The target was a Fic family protein from Lactobacillus.

Target sequence: MQFMLSNLDRPVDLDLVKEYNRIVCESLCDKPGEIRSYPVSITGTDYKPGMPAIGKIEEVLRLAKEIDHPIKQGFYLFDHIAREQWFNDGNERTAQLVANHVFVQNNAAMRAVPVEERENFWHKLVKFYETGQQDDLNDFLYKTSIGIMQGGLTMEKTREIEERNRKWLGLE

Starting binder sequence: MSEKAKFLLEKAEKFIEVMDIKNYDIEIEETEDGDEVKVYVTDYDSGRIIIFRVDKDDWWSFKVVKR

All structures and binding outcomes here were computed, and none was checked by experiment.

The first round introduced p.Trp59Leu in the binder's fourth strand, where tryptophan had rested against the target's loop residues Gly152, Leu153 and Thr154. Computed binding went up. Leucine gave up Gly152 but kept the other two, suggesting that a smaller hydrophobic side chain was enough here. The variant became the parent sequence, the best design so far and the basis for further substitutions.

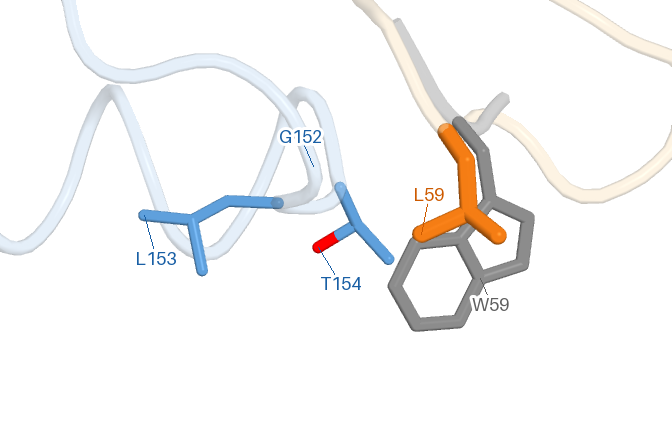
Binder p.Trp59Leu beside target Gly152, Leu153 and Thr154, with the old side chain gray, the new one orange and target residues blue. Here and below, any dashes link polar atoms that lie close in one sampled model; only those that persist from model to model count as bonds in the text.

Round 2 combined p.Phe7His in the binder's first helix with p.Trp60Tyr in its fourth strand. Phe7 had touched target Met155 and Thr158. Trp60 had lain against target Met149 and Gln150, hydrogen bonding to Thr158 and, backbone to backbone, to Gly152 and Leu153. Computed binding went down, and the pair was discarded. The binder shifted, His7 found no stable partner, and Tyr60 kept the packing but none of those hydrogen bonds. Either smaller, more polar ring could have loosened the fit.

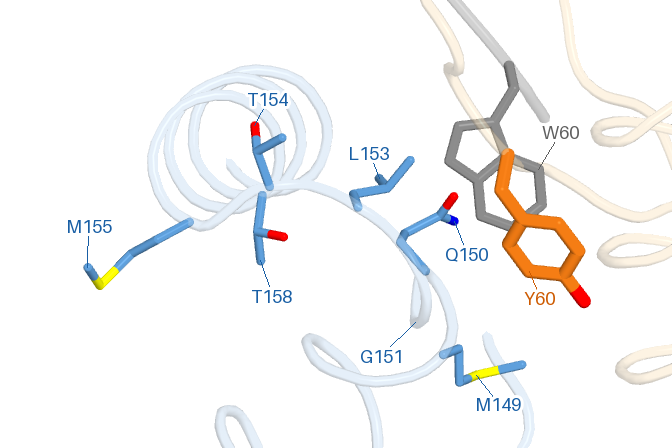
Binder p.Trp60Tyr with target Met149 to Gly151, Leu153 to Met155, and Thr158.

Next came p.Ser61Asp, at a fourth-strand position that had only grazed target Gly151 and Gly152. Computed binding rose, and the substitution joined the parent sequence. Aspartate added just a faint contact with target Asn107. Elsewhere, binder Arg48 gained a hydrogen bond to the target's Ser6 backbone, and the first helix traded contacts with target Met110 and Ala112 for Arg111. The benefit may have been indirect, as the aspartate's own contacts did not explain it.

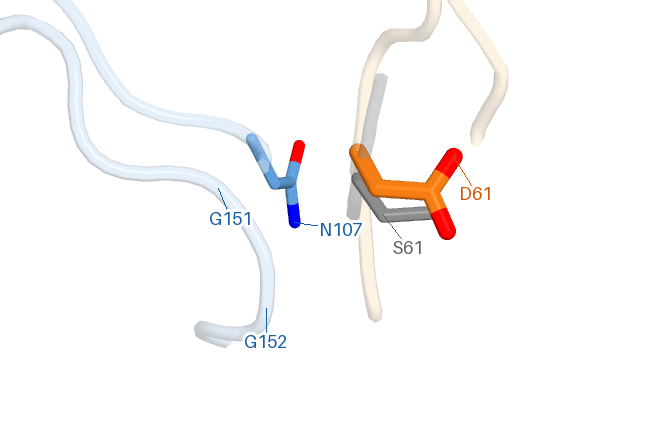
Binder p.Ser61Asp with target Asn107, Gly151 and Gly152.

In round 4, p.Met19Trp changed a first-helix residue that had nestled among target Met1, Met4, Leu5 and Val104. Computed binding fell sharply. The variant could not be placed reliably on the target and was dropped. Although tryptophan matched the hydrophobic character of this patch, its rigid double ring was probably too bulky.

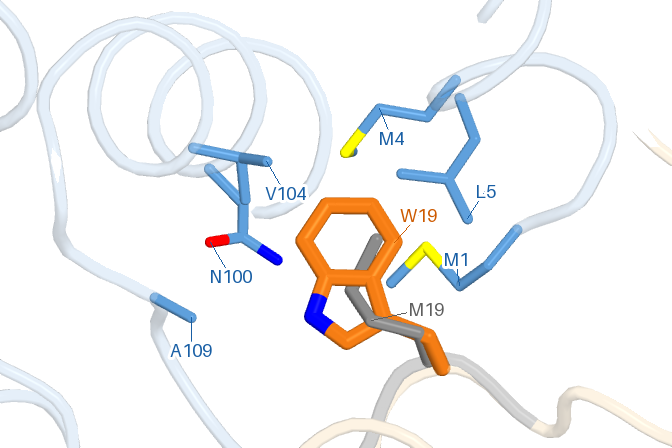
Binder p.Met19Trp overlaid on the parent pose, with target Met1, Met4, Leu5, Asn100, Val104 and Ala109.

Round 5 tested p.Val64His in the fourth strand, where valine had touched target Leu5 and Leu8. The result was a steep drop in computed binding, so valine stayed. No dependable arrangement of the complex emerged. A larger, polar imidazole was presumably a poor partner for two leucines that had accommodated a compact hydrocarbon side chain.

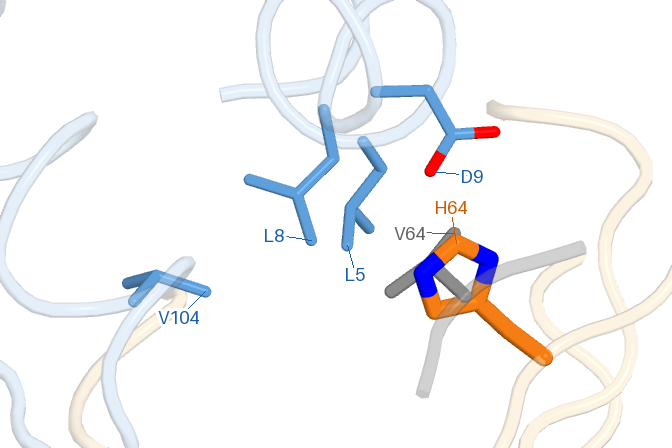
Binder p.Val64His with target Leu5, Leu8, Asp9 and Val104.

The substitution in round 6 was p.Trp60Pro. In the current parent sequence, Trp60 had touched target Gln150 and Gly151 and retained its hydrogen bonds to Gly152, Leu153 and Thr158. Computed binding went far down, and proline was rejected. It touched target Met149, Thr154 and Met155 but made none of the hydrogen bonds, while neighboring binder Leu59 lost target Leu153. Proline lacks a backbone NH and fits strands poorly, so it probably disrupted the backbone pairing as well as removing the large ring.

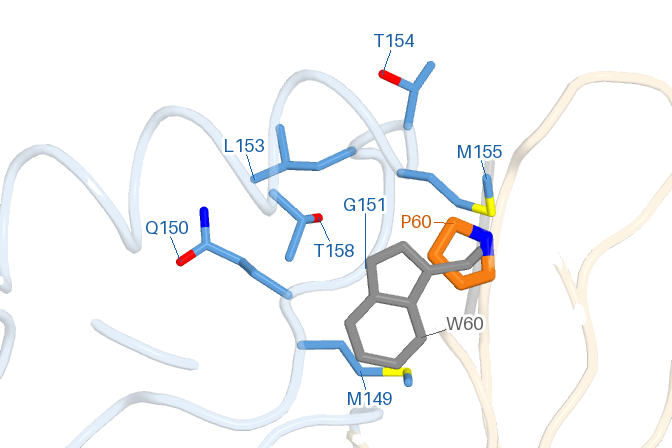
Binder p.Trp60Pro with target Met149 to Gly151, Leu153 to Met155, and Thr158.

Round 7 reversed two charges with p.Glu3Arg and p.Arg48Glu. Binder Glu3 had formed a salt bridge with target Arg159. Arg48, in the third strand, had touched target Ser6 and hydrogen bonded to the backbone of Leu5 and Ser6. A large fall in computed binding ruled the pair out. The binder moved, Arg3 only brushed target Met155, and Glu48 held no lasting contact, although binder Glu10 picked up a salt bridge with Arg159. Glutamate cannot donate hydrogen bonds to backbone carbonyls and might have been repelled by target Asp9, but its effect was not isolated.

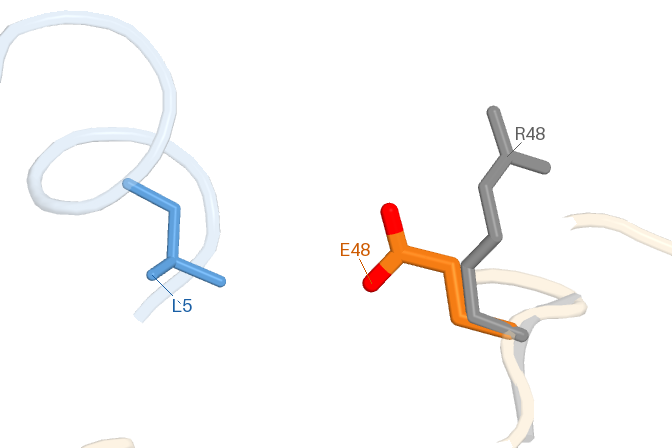
Binder p.Arg48Glu near target Leu5, with the earlier binder overlaid on the variant's pose.

Two glutamines entered in round 8, p.Phe15Gln and p.Asp58Gln. Phe15, in the first helix, had contacted target Leu5, Val104 and Met149. Asp58, in the fourth strand, had lain against target Met155 and shared a backbone hydrogen bond with it. Computed binding dropped heavily, and neither was kept. The complex had no trustworthy predicted geometry. Placing a polar amide among three hydrophobic residues seemed the likelier cause, since glutamine at 58 could in principle still make the backbone bond.

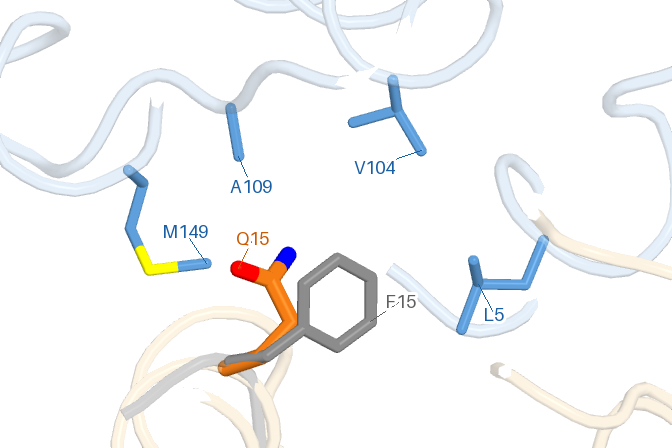
Binder p.Phe15Gln overlaid on the parent pose, with target Leu5, Val104, Ala109 and Met149.

Round 9 made p.Phe7Tyr, adding a hydroxyl to the ring that had sat against target Met155 and Thr158. This sent computed binding down, and Phe7 remained. Tyrosine touched target Met155 and Arg159 but left Thr158, and the salt bridge between binder Lys66 and target Asp9 disappeared. Together with the earlier histidine variant, this suggested a preference for a nonpolar ring.

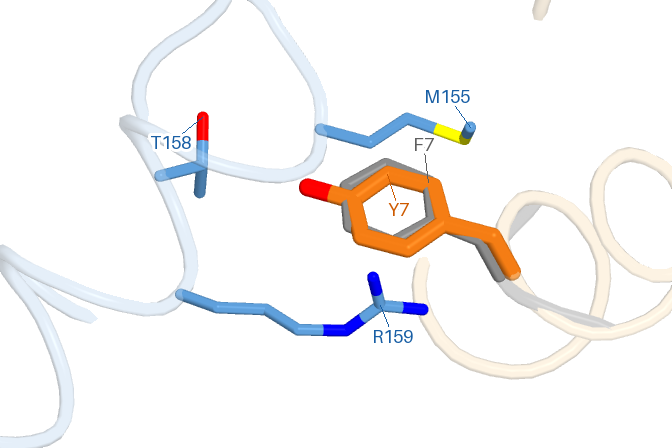
Binder p.Phe7Tyr with target Met155, Thr158 and Arg159.

In round 10, p.Asp45Glu lengthened a binder loop residue that had touched target Gln2 and made a backbone hydrogen bond with it. Computed binding was essentially unchanged, and the parent sequence stood. Glutamate reproduced both interactions, so the exact length of this acidic side chain apparently mattered little.

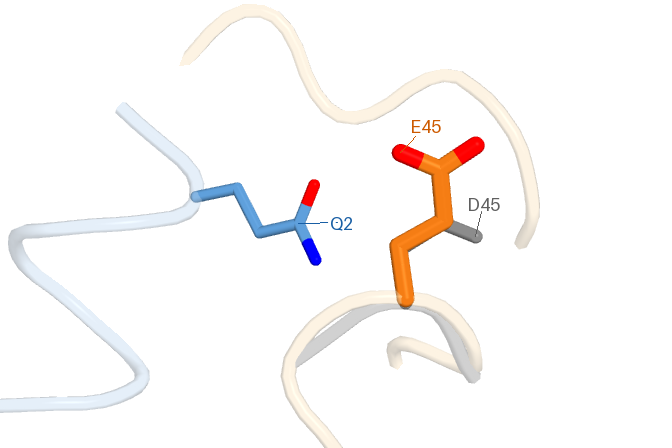
Binder p.Asp45Glu with target Gln2.

Round 11 paired p.Arg48Leu with p.Phe62Gln. Arg48 had bonded to the target backbone at Leu5 and Ser6, while Phe62, in the fourth strand, had covered target Asn107 and Ala108 and made a backbone hydrogen bond with Asn107. Down went computed binding, by a wide margin, and both were abandoned. The binder's placement became uncertain. Losing the hydrogen bond donors at 48, the aromatic surface at 62, or both could have accounted for it.

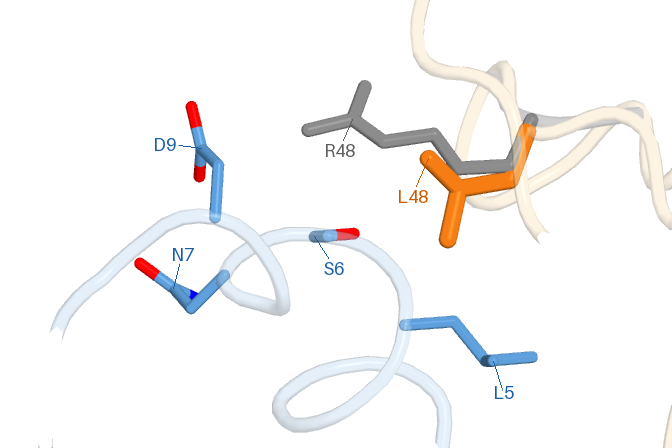
Binder p.Arg48Leu overlaid on the parent pose, with target Leu5, Ser6, Asn7 and Asp9.

Round 12 changed the same arginine alone, with p.Arg48Gln, again replacing the side chain that had bonded to target Leu5 and Ser6. Computed binding held about level, and the substitution was not adopted. Glutamine rested against Leu5 without either hydrogen bond, and binder Lys14 gained contact with target Ile148. Those bonds and the positive charge therefore seemed dispensable. Their loss alone was unlikely to explain rounds 7 and 11, which left the particular replacements or their partner substitutions as suspects.

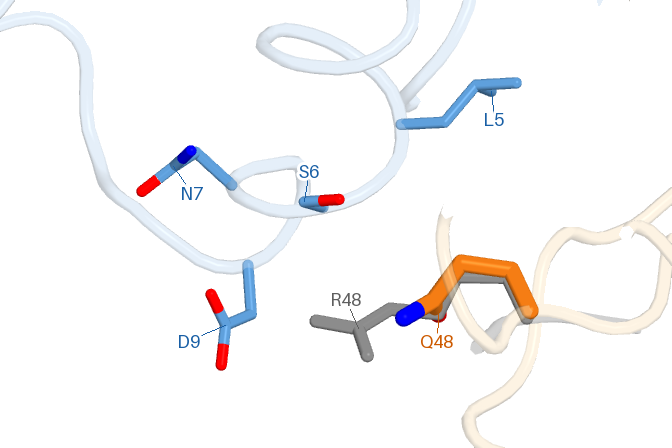
Binder p.Arg48Gln with target Leu5, Ser6, Asn7 and Asp9.

With p.Met19Arg, round 13 returned to the methionine that had sat among target Met1, Met4, Leu5 and Val104. Computed binding plunged, and the variant was set aside. No credible bound position was found. Arginine is flexible like methionine, but burying its charged tip in a hydrophobic patch was probably costly.

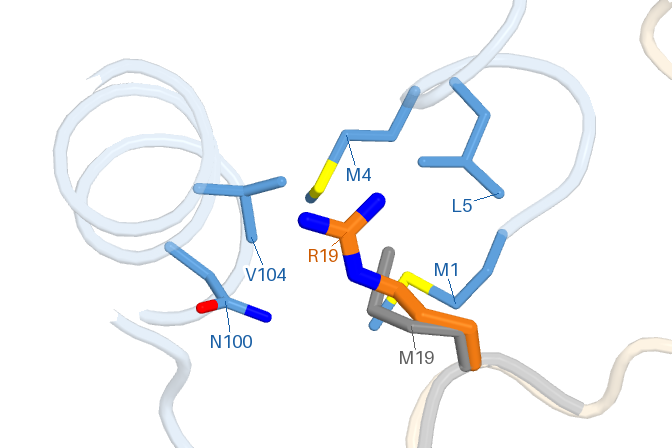
Binder p.Met19Arg overlaid on the parent pose, with target Met1, Met4, Leu5, Asn100 and Val104.

Round 14 brought p.Asp43Phe in the second strand and p.Asp57Glu in a loop. The two aspartates had made only marginal contact, with target Leu5 and Thr154 respectively. Computed binding went down a long way, leaving the parent sequence in place. Phe43 settled against Leu5, and Glu57 still skimmed Thr154. Binder Phe15, however, lost Leu5 and touched target Met110, while binder Lys14 lost target Met149. The new ring may have competed with Phe15 for Leu5, though neither substitution was tested separately.

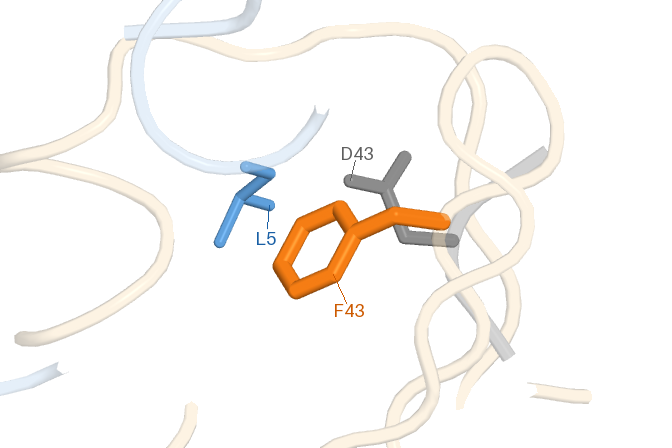
Binder p.Asp43Phe with target Leu5.

In round 15, p.Met19Lys altered the side chain facing target Met1, Met4, Leu5 and Val104. The loss of computed binding was severe, and lysine was not retained. The prediction again failed to settle on a convincing complex. Since lysine is nearly as slender as methionine, charge was a more plausible explanation than bulk.

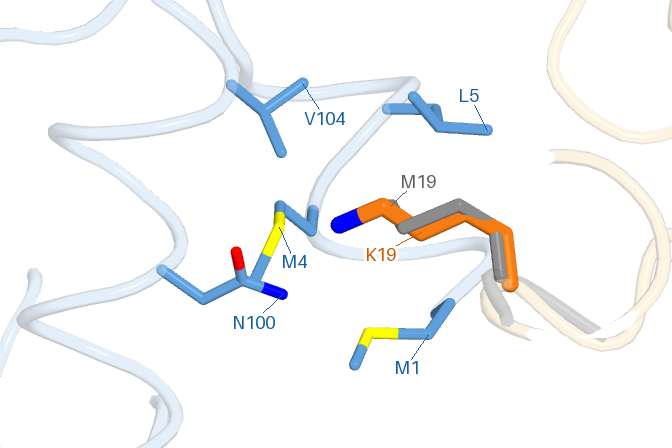
Binder p.Met19Lys overlaid on the parent pose, with target Met1, Met4, Leu5, Asn100 and Val104.

Round 16 applied p.Lys4Asp to a first-helix residue that had leaned on target Met155. Computed binding scarcely moved, so the parent sequence kept lysine. Aspartate still reached Met155, suggesting that this contact depended little on charge or length. The first helix gained contacts with target Ile148, Met149 and Arg159, while binder Lys66 lost its salt bridge to target Asp9. That bridge alone was thus unlikely to explain the decline in round 9.

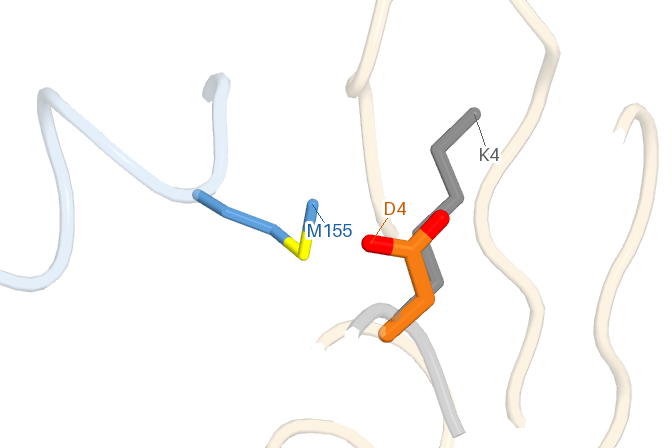
Binder p.Lys4Asp with target Met155.

Round 17 combined p.Glu3Arg with p.Met19Phe. Glu3 had paired with target Arg159, and Met19 had contacted target Met1, Met4, Leu5 and Val104. Computed binding went up, and both substitutions entered the parent sequence. Phe19 kept Met4, Leu5 and Val104 and exchanged Met1 for Ala109, while binder Phe15 lost Val104 and binder Val64 lost Leu5. Arg3 only skirted target Met155, but binder Phe7 reached Arg159 and binder Glu10 formed a salt bridge with it, as in round 7. Phenylalanine plausibly filled the patch without tryptophan's bulk or the charge of lysine and arginine, but the gain could not be assigned to either substitution alone.

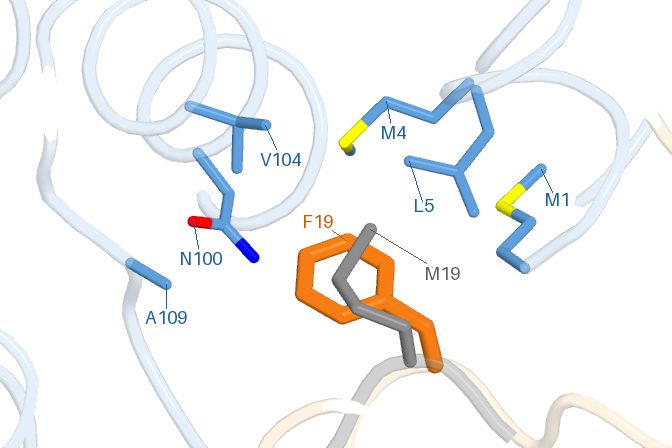
Binder p.Met19Phe with target Met1, Met4, Leu5, Asn100, Val104 and Ala109.

This was the best design overall, carrying p.Glu3Arg, p.Met19Phe, p.Trp59Leu and p.Ser61Asp. Its interface was predicted with confidence, and its computed binding was far above that of the starting binder.

Final binder sequence: MSRKAKFLLEKAEKFIEVFDIKNYDIEIEETEDGDEVKVYVTDYDSGRIIIFRVDKDDLWDFKVVKR

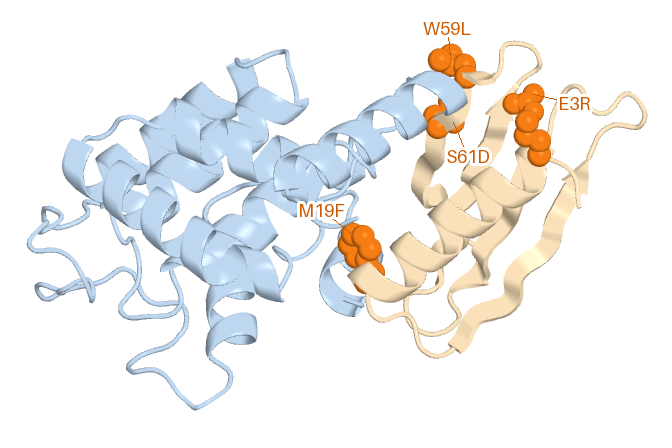
The final complex, with the target pale blue, the binder pale orange and side chains differing from the start as orange spheres.

The predictions favored a binder that covered the target's hydrophobic surface around Met4, Leu5, Leu8, Val104 and Met149 with uncharged side chains of suitable size. That meant phenylalanine or methionine at binder position 19, valine at 64 and probably phenylalanine at 15. They also favored a fourth strand hydrogen bonded through its backbone to target Gly152, Leu153 and Met155, with leucine at 59, tryptophan at 60 and aspartate at 61. Binder Phe7 suited the target helix at Met155 and Thr158, and Phe62 appeared worth keeping against target Asn107 and Ala108, though it was never changed alone.

Binder positions 4, 45 and 48 tolerated aspartate, glutamate and glutamine respectively, and individual salt bridges seemed less decisive than hydrophobic fit. The predictions argued against tryptophan or a positive charge at binder position 19, histidine at 64, proline at 60 and tyrosine at 7. With less certainty, they also warned against glutamine at 15 or 62, glutamate or leucine at 48, and an extra ring at 43 crowding target Leu5.